The binder covered a patch of helix, strand and loop, part hydrophobic and part charged, on an ImmA/IrrE family metallo-endopeptidase from Clostridium jeddahense.

Target: MVELNSLYDDMRTQQVSLYTYDVGEETSVTIELNNRYAIFLDPFRVGSIPEMKRILAHELGHCATGCTHKVSSPLDLIEKHEYKANRWAIERYIPFEELHSAIRHGYTERWQLAEYFDLPESFIQKALNFYFSARQRKMA

Starting binder, a helical miniprotein of 80 residues: SNLEPVGAFFELVGDALERARRAGDEEFARQLVRLSRDFLERSRDKIREYERRYGKDPALRGELERMLRAKERVERLLAQ

A model of the two together, with the target as the first chain:
Amino acid sequence: MVELNSLYDDMRTQQVSLYTYDVGEETSVTIELNNRYAIFLDPFRVGSIPEMKRILAHELGHCATGCTHKVSSPLDLIEKHEYKANRWAIERYIPFEELHSAIRHGYTERWQLAEYFDLPESFIQKALNFYFSARQRKMA
Amino acid sequence: SNLEPVGAFFELVGDALERARRAGDEEFARQLVRLSRDFLERSRDKIREYERRYGKDPALRGELERMLRAKERVERLLAQ
């Protein structure tokens, strides 16, 4: 189970500032200025605690890998940054050994794994695709 | 409902502010004070609406009270 305090402790370790902001239709955004990171979040646009955890994990992935982009970044660099950020977040908050152990203990459906980790099913699906689809293809 | 995530957010910032002060991290504590004040001001009308809407609902009163206790704790920390 992923806890908000663990996410916040990771933000502190990486010197990431957290702000609340009504950004209209946006739930969150991460900005880099002078090698410091700021995450803007609107808690009133977050539908659940698991979704808040997912948002913070994703934004931390950008901060932890240094994979943010400037306003003028090319699209292919943006795609590489998103991949690295997502990989970091999955490996940090859904470690392979914990995921595999949960499956062995009967958490075999996405909704069961989502409850186990306290993360959205969509993020669980990303983790399953990351760990199992690539490994199965390479083994074939 | 948004009661749980908003309540958890108040708990998070209150815990962080206490830890920053205990550690003597004055810069971080100042950032958390600004964050908390901004959020309290922006959230005032919505929290009043939650009190009116959910204060009479036995199923949600526990979550509402938890959120309000977390908010009040943050307010006390800011008064220091």

All structures and binding outcomes here were computed predictions, and none was measured. Each design was built on and compared with the baseline, the best binder up to that point. Residues belong to the binder unless marked as the target's.

## Design 1: positions 9 and 46

The substitutions p.Phe9Trp in helix 1 and p.Lys46Ile in helix 2 went into a starting binder that could not be placed reliably, so the old contacts were unknown. With them, we saw looser predicted binding. Placement stayed uncertain, leaving no contacts to explain why.

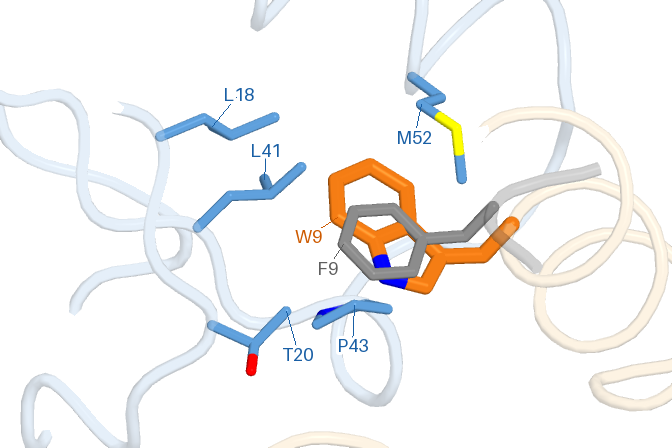
Substitution p.Phe9Trp with target Leu18, Thr20, Leu41, Pro43 and Met52; old side chains are gray, new ones orange and target residues blue. Each close-up shows one of several predicted models, with close polar atoms joined by dashes; the discussion ignores those that don't recur across predictions.

## Design 2: positions 15 and 31

Neither p.Asp15Asn in helix 1 nor p.Gln31Asp in helix 2 replaced a residue with known partners. When both went in, predicted affinity fell. The pair effectively moved a negative charge between helices, but no trustworthy complex emerged to interpret.

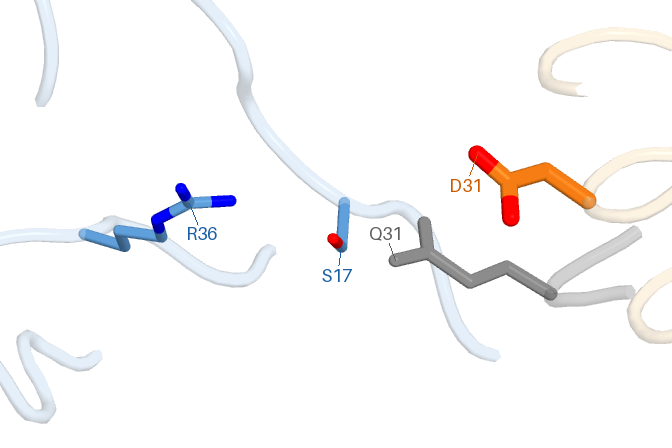
Substitution p.Gln31Asp with target Ser17 and Arg36.

## Design 3: positions 39 and 46

In helix 2, p.Phe39Tyr added a hydroxyl and p.Lys46Leu removed a charge, again with the old contacts unknown. The predicted effect on binding was negative. The binder remained unplaced and the cause unclear.

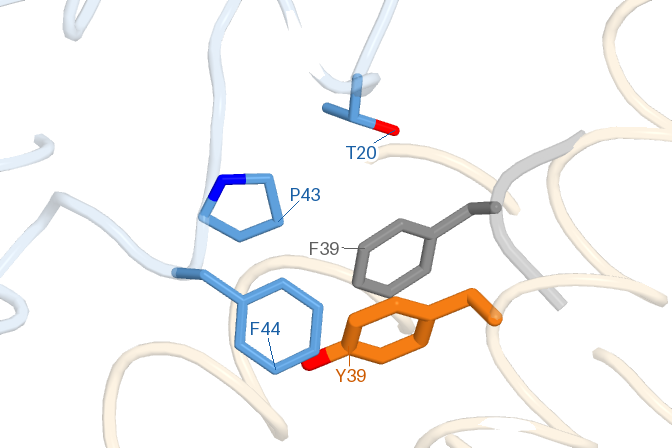
Substitution p.Phe39Tyr with target Thr20, Pro43 and Phe44.

## Design 4: positions 28 and 31

Here p.Phe28Leu accompanied p.Gln31Asp, both at helix 2 sites without established contacts. Once they were adopted, the binder was predicted to bind far more tightly, and this became the baseline.

A credible complex appeared, with Leu28 against target Arg12 and Asp31 lacking a consistent partner. Leucine may have fitted more easily beside the arginine's aliphatic stem, but neither substitution was tested alone.

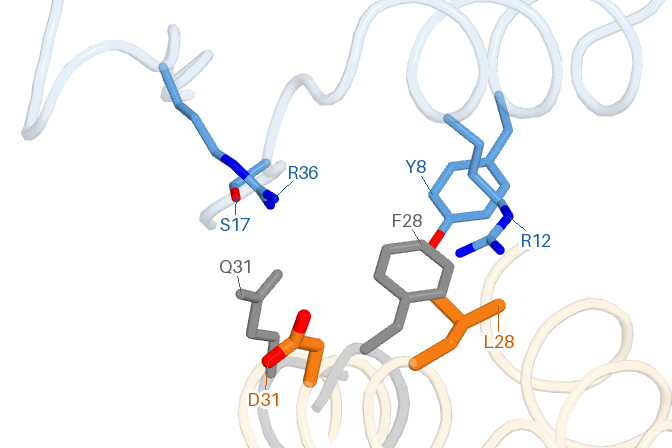
Substitutions p.Phe28Leu and p.Gln31Asp with target Tyr8, Arg12, Ser17 and Arg36.

## Design 5: positions 2 and 46

Next came p.Asn2Glu and p.Lys46Arg. Asn2, in the N-terminal loop, had hydrogen-bonded to the backbone of target Phe44 and Val46, and both old residues had rested against Phe44. On introducing the pair, we saw essentially steady predicted binding, and the baseline stood.

Glu2 lost its hold while Arg46 kept the Phe44 contact. New packing of Pro5 on target Met52 and Ile47 on target Phe44 may have compensated.

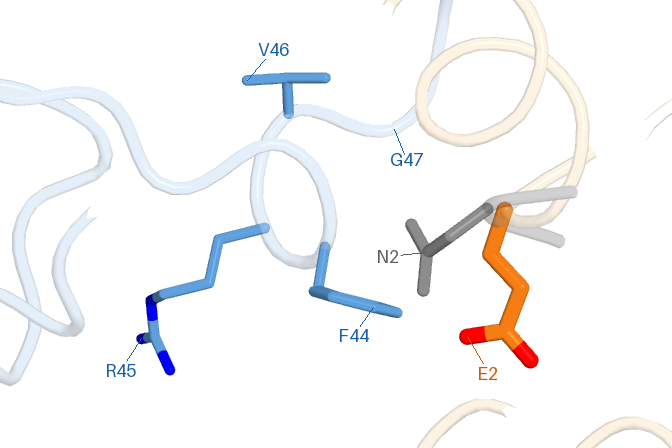
Substitution p.Asn2Glu with target Phe44, Arg45, Val46 and Gly47.

## Design 6: positions 9 and 50

The pair p.Phe9His and p.Tyr50Gly replaced two aromatics: Phe9 had nestled among target Leu18, Thr20, Leu41 and Pro43, and Tyr50 in helix 2 had met target Phe44. When these went in, predicted affinity fell sharply.

The binder could no longer be placed reliably. Polar histidine probably suited that largely hydrophobic site poorly, and glycine may also have weakened the helix.

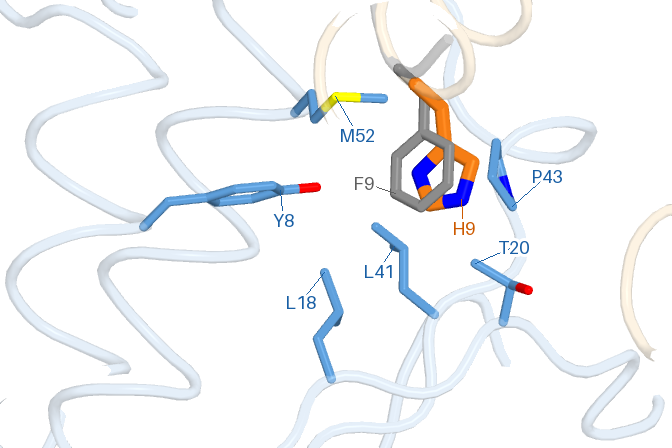
Substitution p.Phe9His with target Tyr8, Leu18, Thr20, Leu41, Pro43 and Met52.

## Design 7: positions 9 and 43

With p.Phe9Thr, the same ring was replaced, while p.Ser43Gln enlarged a helix 2 residue lying against target Phe44. The predicted effect was strongly negative, and no dependable binding mode survived. Threonine probably underfilled the phenylalanine's site, though glutamine could also have crowded target Phe44.

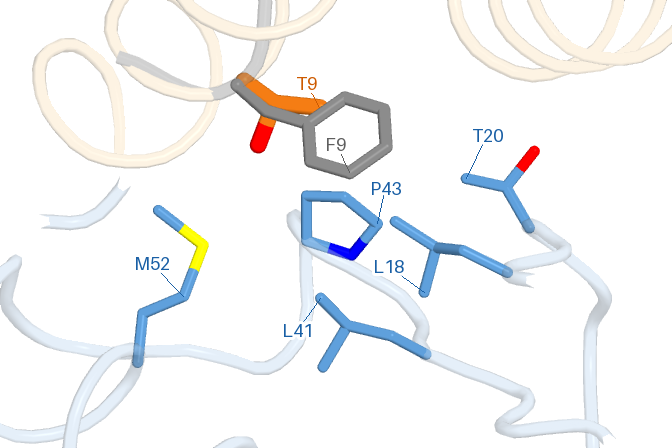
Substitution p.Phe9Thr, laid onto the earlier design's pose, with target Leu18, Thr20, Leu41, Pro43 and Met52.

## Design 8: positions 1 and 5

Before p.Ser1His and p.Pro5Met, Ser1 had grazed target Gly47, and Pro5, early in helix 1, had lain against target Val46 and Ser48. Once altered, the binder was predicted to bind more loosely.

His1 found no lasting partner. Met5 additionally reached target Ile49, but Asn2, Glu4 and Val6 each lost an interaction. Despite gains further along helix 1, replacing the compact, rigid proline may have unsettled this end.

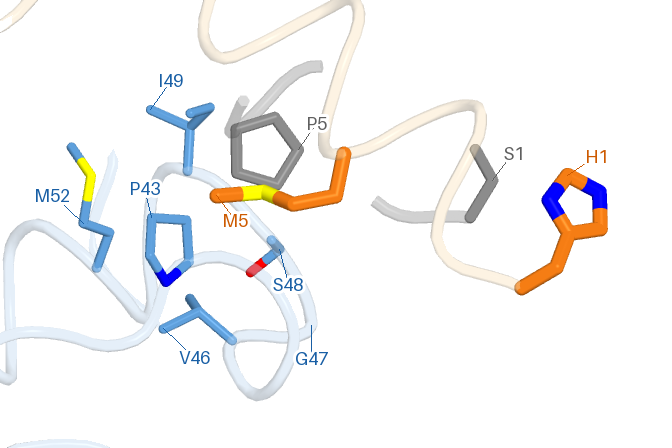
Substitutions p.Pro5Met and p.Ser1His with target Pro43, Val46, Gly47, Ser48, Ile49 and Met52.

## Design 9: position 42

The lone substitution p.Arg42Lys changed a helix 2 residue that had leaned on target Tyr21. With it, we saw tighter predicted binding, and it joined the baseline.

Lys42 hydrogen-bonded to the target's Thr20 backbone and contacted its Asp22. Asp38 gained a hydrogen bond to target Thr20, Phe9 reached target Met52 and Leu32 met target Tyr8, although Asn2 lost one backbone bond. With charge unchanged, the slimmer side chain probably let the helix settle better.

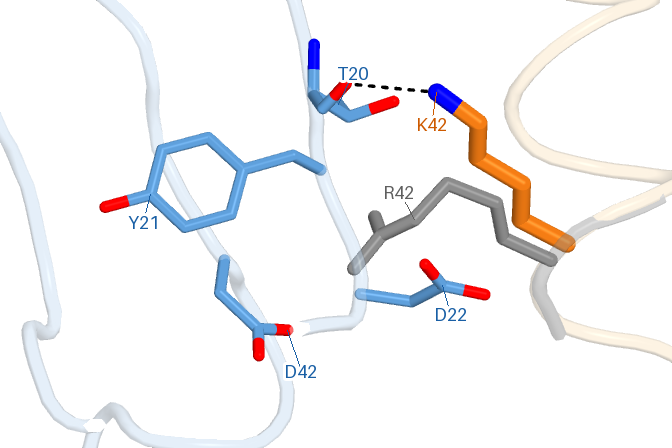
Substitution p.Arg42Lys with target Thr20, Tyr21, Asp22 and Asp42.

## Design 10: positions 12 and 39

The substitutions p.Leu12Lys and p.Phe39Val altered Leu12, which had touched target Leu4 and Asn5, and Phe39, which had covered target Thr20, Pro43 and Phe44. When both went in, predicted affinity dropped steeply.

The complex became uncertain. Either a charge in a hydrophobic contact or the loss of a broad ring could have been responsible.

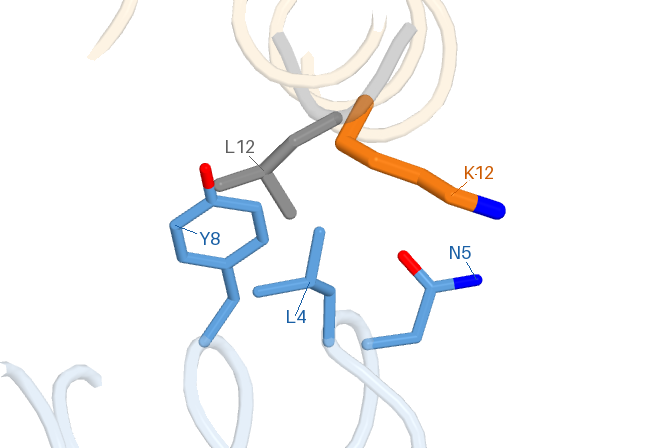
Substitution p.Leu12Lys with target Leu4, Asn5 and Tyr8.

## Design 11: positions 32 and 50

In helix 2, p.Leu32Ala and p.Tyr50Arg replaced residues that had contacted target Tyr8 and Phe44, respectively. The predicted effect was positive, and both were carried forward.

Each new residue only brushed its old partner. However, Asp31 now hydrogen-bonded to target Tyr8, Asn2 switched its backbone bond from target Phe44 to Gly47, and Pro5 replaced Phe9 against target Met52. Alanine may have made room around the tyrosine, though the credit could not be divided.

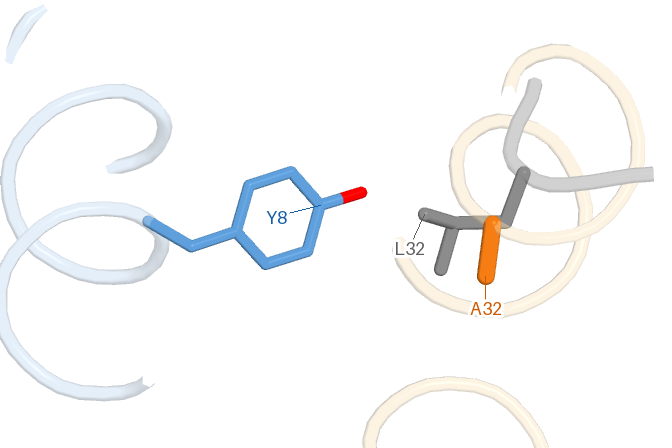
Substitution p.Leu32Ala with target Tyr8.

## Design 12: positions 6 and 42

For p.Val6Lys and p.Lys42Leu, the old partners were target Pro43 and Phe44 for the valine and target Asp22 for the lysine. Once changed, the binder was predicted to bind far more loosely.

Its position was no longer well defined. Lysine on a hydrophobic patch and leucine beside a carboxylate were both plausible mismatches.

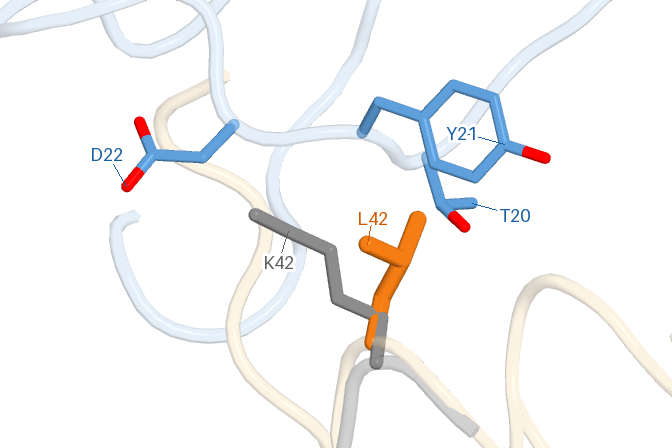
Substitution p.Lys42Leu, laid onto the earlier design's pose, with target Thr20, Tyr21 and Asp22.

## Design 13: position 46

Alone, p.Lys46Met replaced a lysine that had formed a salt bridge with target Asp42 and lain along target Phe44. With it, we saw steady predicted binding, and the baseline stayed.

Methionine kept only the Phe44 contact, suggesting that the aliphatic chain sufficed without the salt bridge.

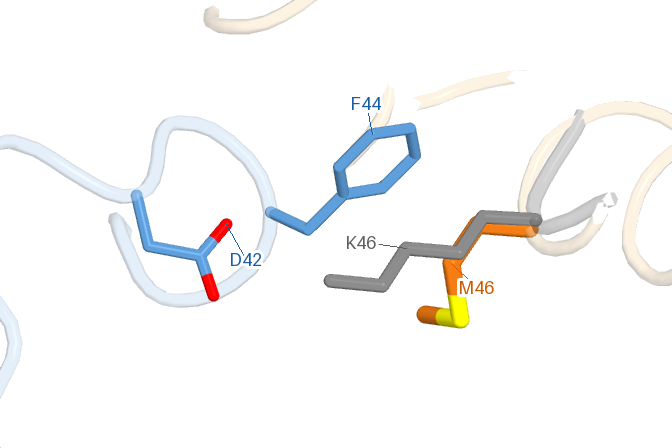
Substitution p.Lys46Met with target Asp42 and Phe44.

## Design 14: position 42

The substitution p.Lys42Glu reversed the charge beside target Asp22. When it went in, predicted affinity held, and the lysine was retained.

Glu42 only skimmed target Thr20 and Tyr21, and Asn2 lost its backbone bond. Positive charge therefore seemed unnecessary, consistent with lysine's earlier advantage coming from shedding arginine's bulk.

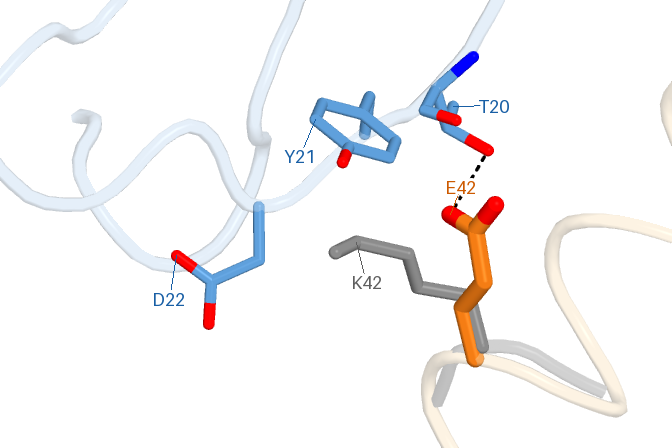
Substitution p.Lys42Glu with target Thr20, Tyr21 and Asp22.

## Design 15: positions 28 and 67

Here p.Leu28Phe restored the original ring where leucine had touched target Tyr8 and Arg12, while p.Met67Leu changed a helix 3 residue without regular target contact. The predicted effect was neutral, and neither was kept.

Phe28 met the same partners and Leu67 none. Leucine at 28 was apparently not essential in this background.

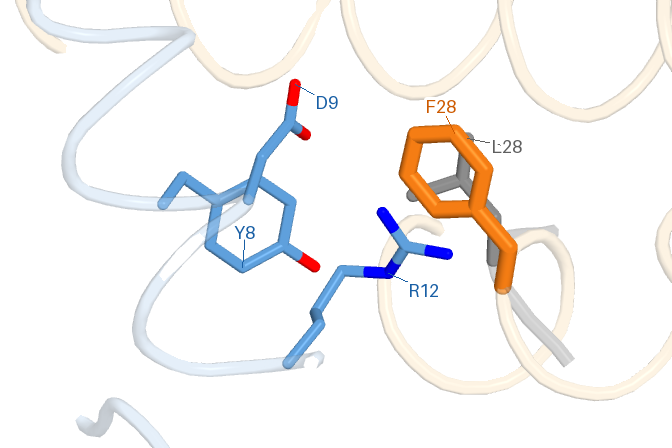
Substitution p.Leu28Phe with target Tyr8, Asp9 and Arg12.

## Design 16: positions 12 and 19

In helix 1, p.Leu12Tyr replaced a contact with target Leu4, Asn5 and Tyr8, and p.Arg19Ala replaced the salt-bridge partner of target Asp9. Once both were adopted, the binder was predicted to bind much more loosely.

Tyr12 kept target Tyr8 but traded the other two for target Leu18, Ala19 made no stable contact, and N-terminal contacts shifted. A ring displacing the helix, the missing salt bridge, or both could have explained the loss.

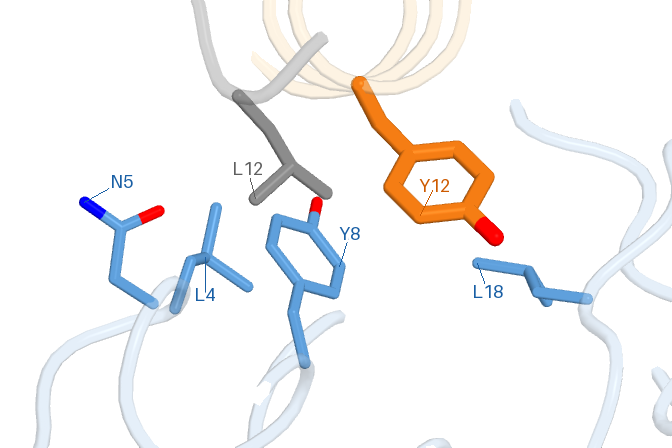
Substitution p.Leu12Tyr with target Leu4, Asn5, Tyr8 and Leu18.

## Design 17: positions 4 and 32

Before p.Glu4Gln and p.Ala32Gly, Glu4 had rested on target Ile49 and Ala32 had grazed target Tyr8. With the pair, we saw little change in predicted binding, and the baseline remained.

Gln4 kept its contact, which apparently needed no charge, while Gly32 had none. Asp31 took over a salt bridge to target Arg12 from Asp25, perhaps an even exchange.

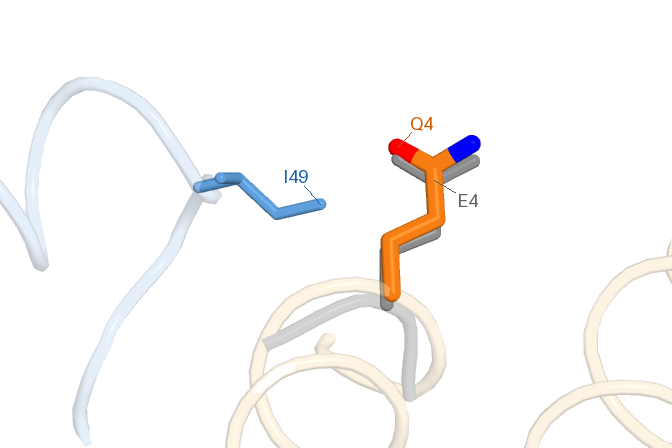
Substitution p.Glu4Gln with target Ile49.

## What the target wanted

Design 11 was the best overall, carrying p.Phe28Leu, p.Gln31Asp, p.Leu32Ala, p.Arg42Lys and p.Tyr50Arg. It had a confidently modelled interface and far better predicted binding than the start.

Final binder: SNLEPVGAFFELVGDALERARRAGDEELARDAVRLSRDFLEKSRDKIRERERRYGKDPALRGELERMLRAKERVERLLAQ

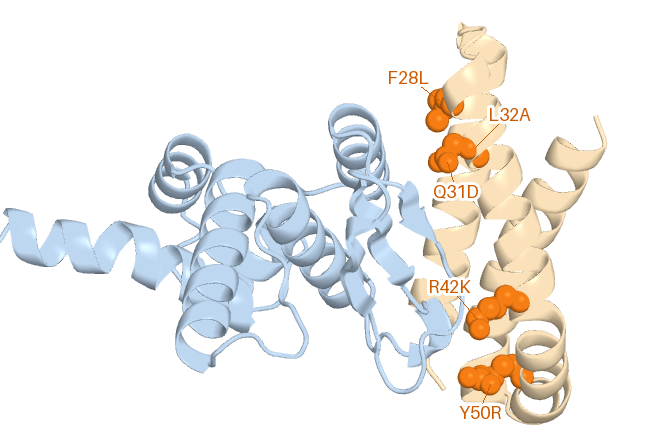
The whole final complex, with the target pale blue, the binder pale orange and side chains differing from the start as orange spheres.

The predictions favored a hydrophobic center across helices 1 and 2: Phe9 among target Leu18, Thr20, Leu41 and Pro43; Val6 and Phe39 over target Pro43 and Phe44; and Leu12 and Leu35 around target Tyr8. Compact Pro5 suited the target's Val46–Ser48 loop.

At the rim, the favored design paired Arg19 with target Asp9, Asp25 with target Arg12 and Asp31 with target Tyr8. Position 28 accepted leucine or phenylalanine, 32 a small residue, 42 lysine or glutamate, and 46 a long side chain against target Phe44, charged or not.

The predictions argued against polar or charged residues at 6, 9 and 12, larger rings at 9 and 12, shrinking Phe39 and removing Arg19. Each warning came from paired substitutions, so the individual blame remained an inference.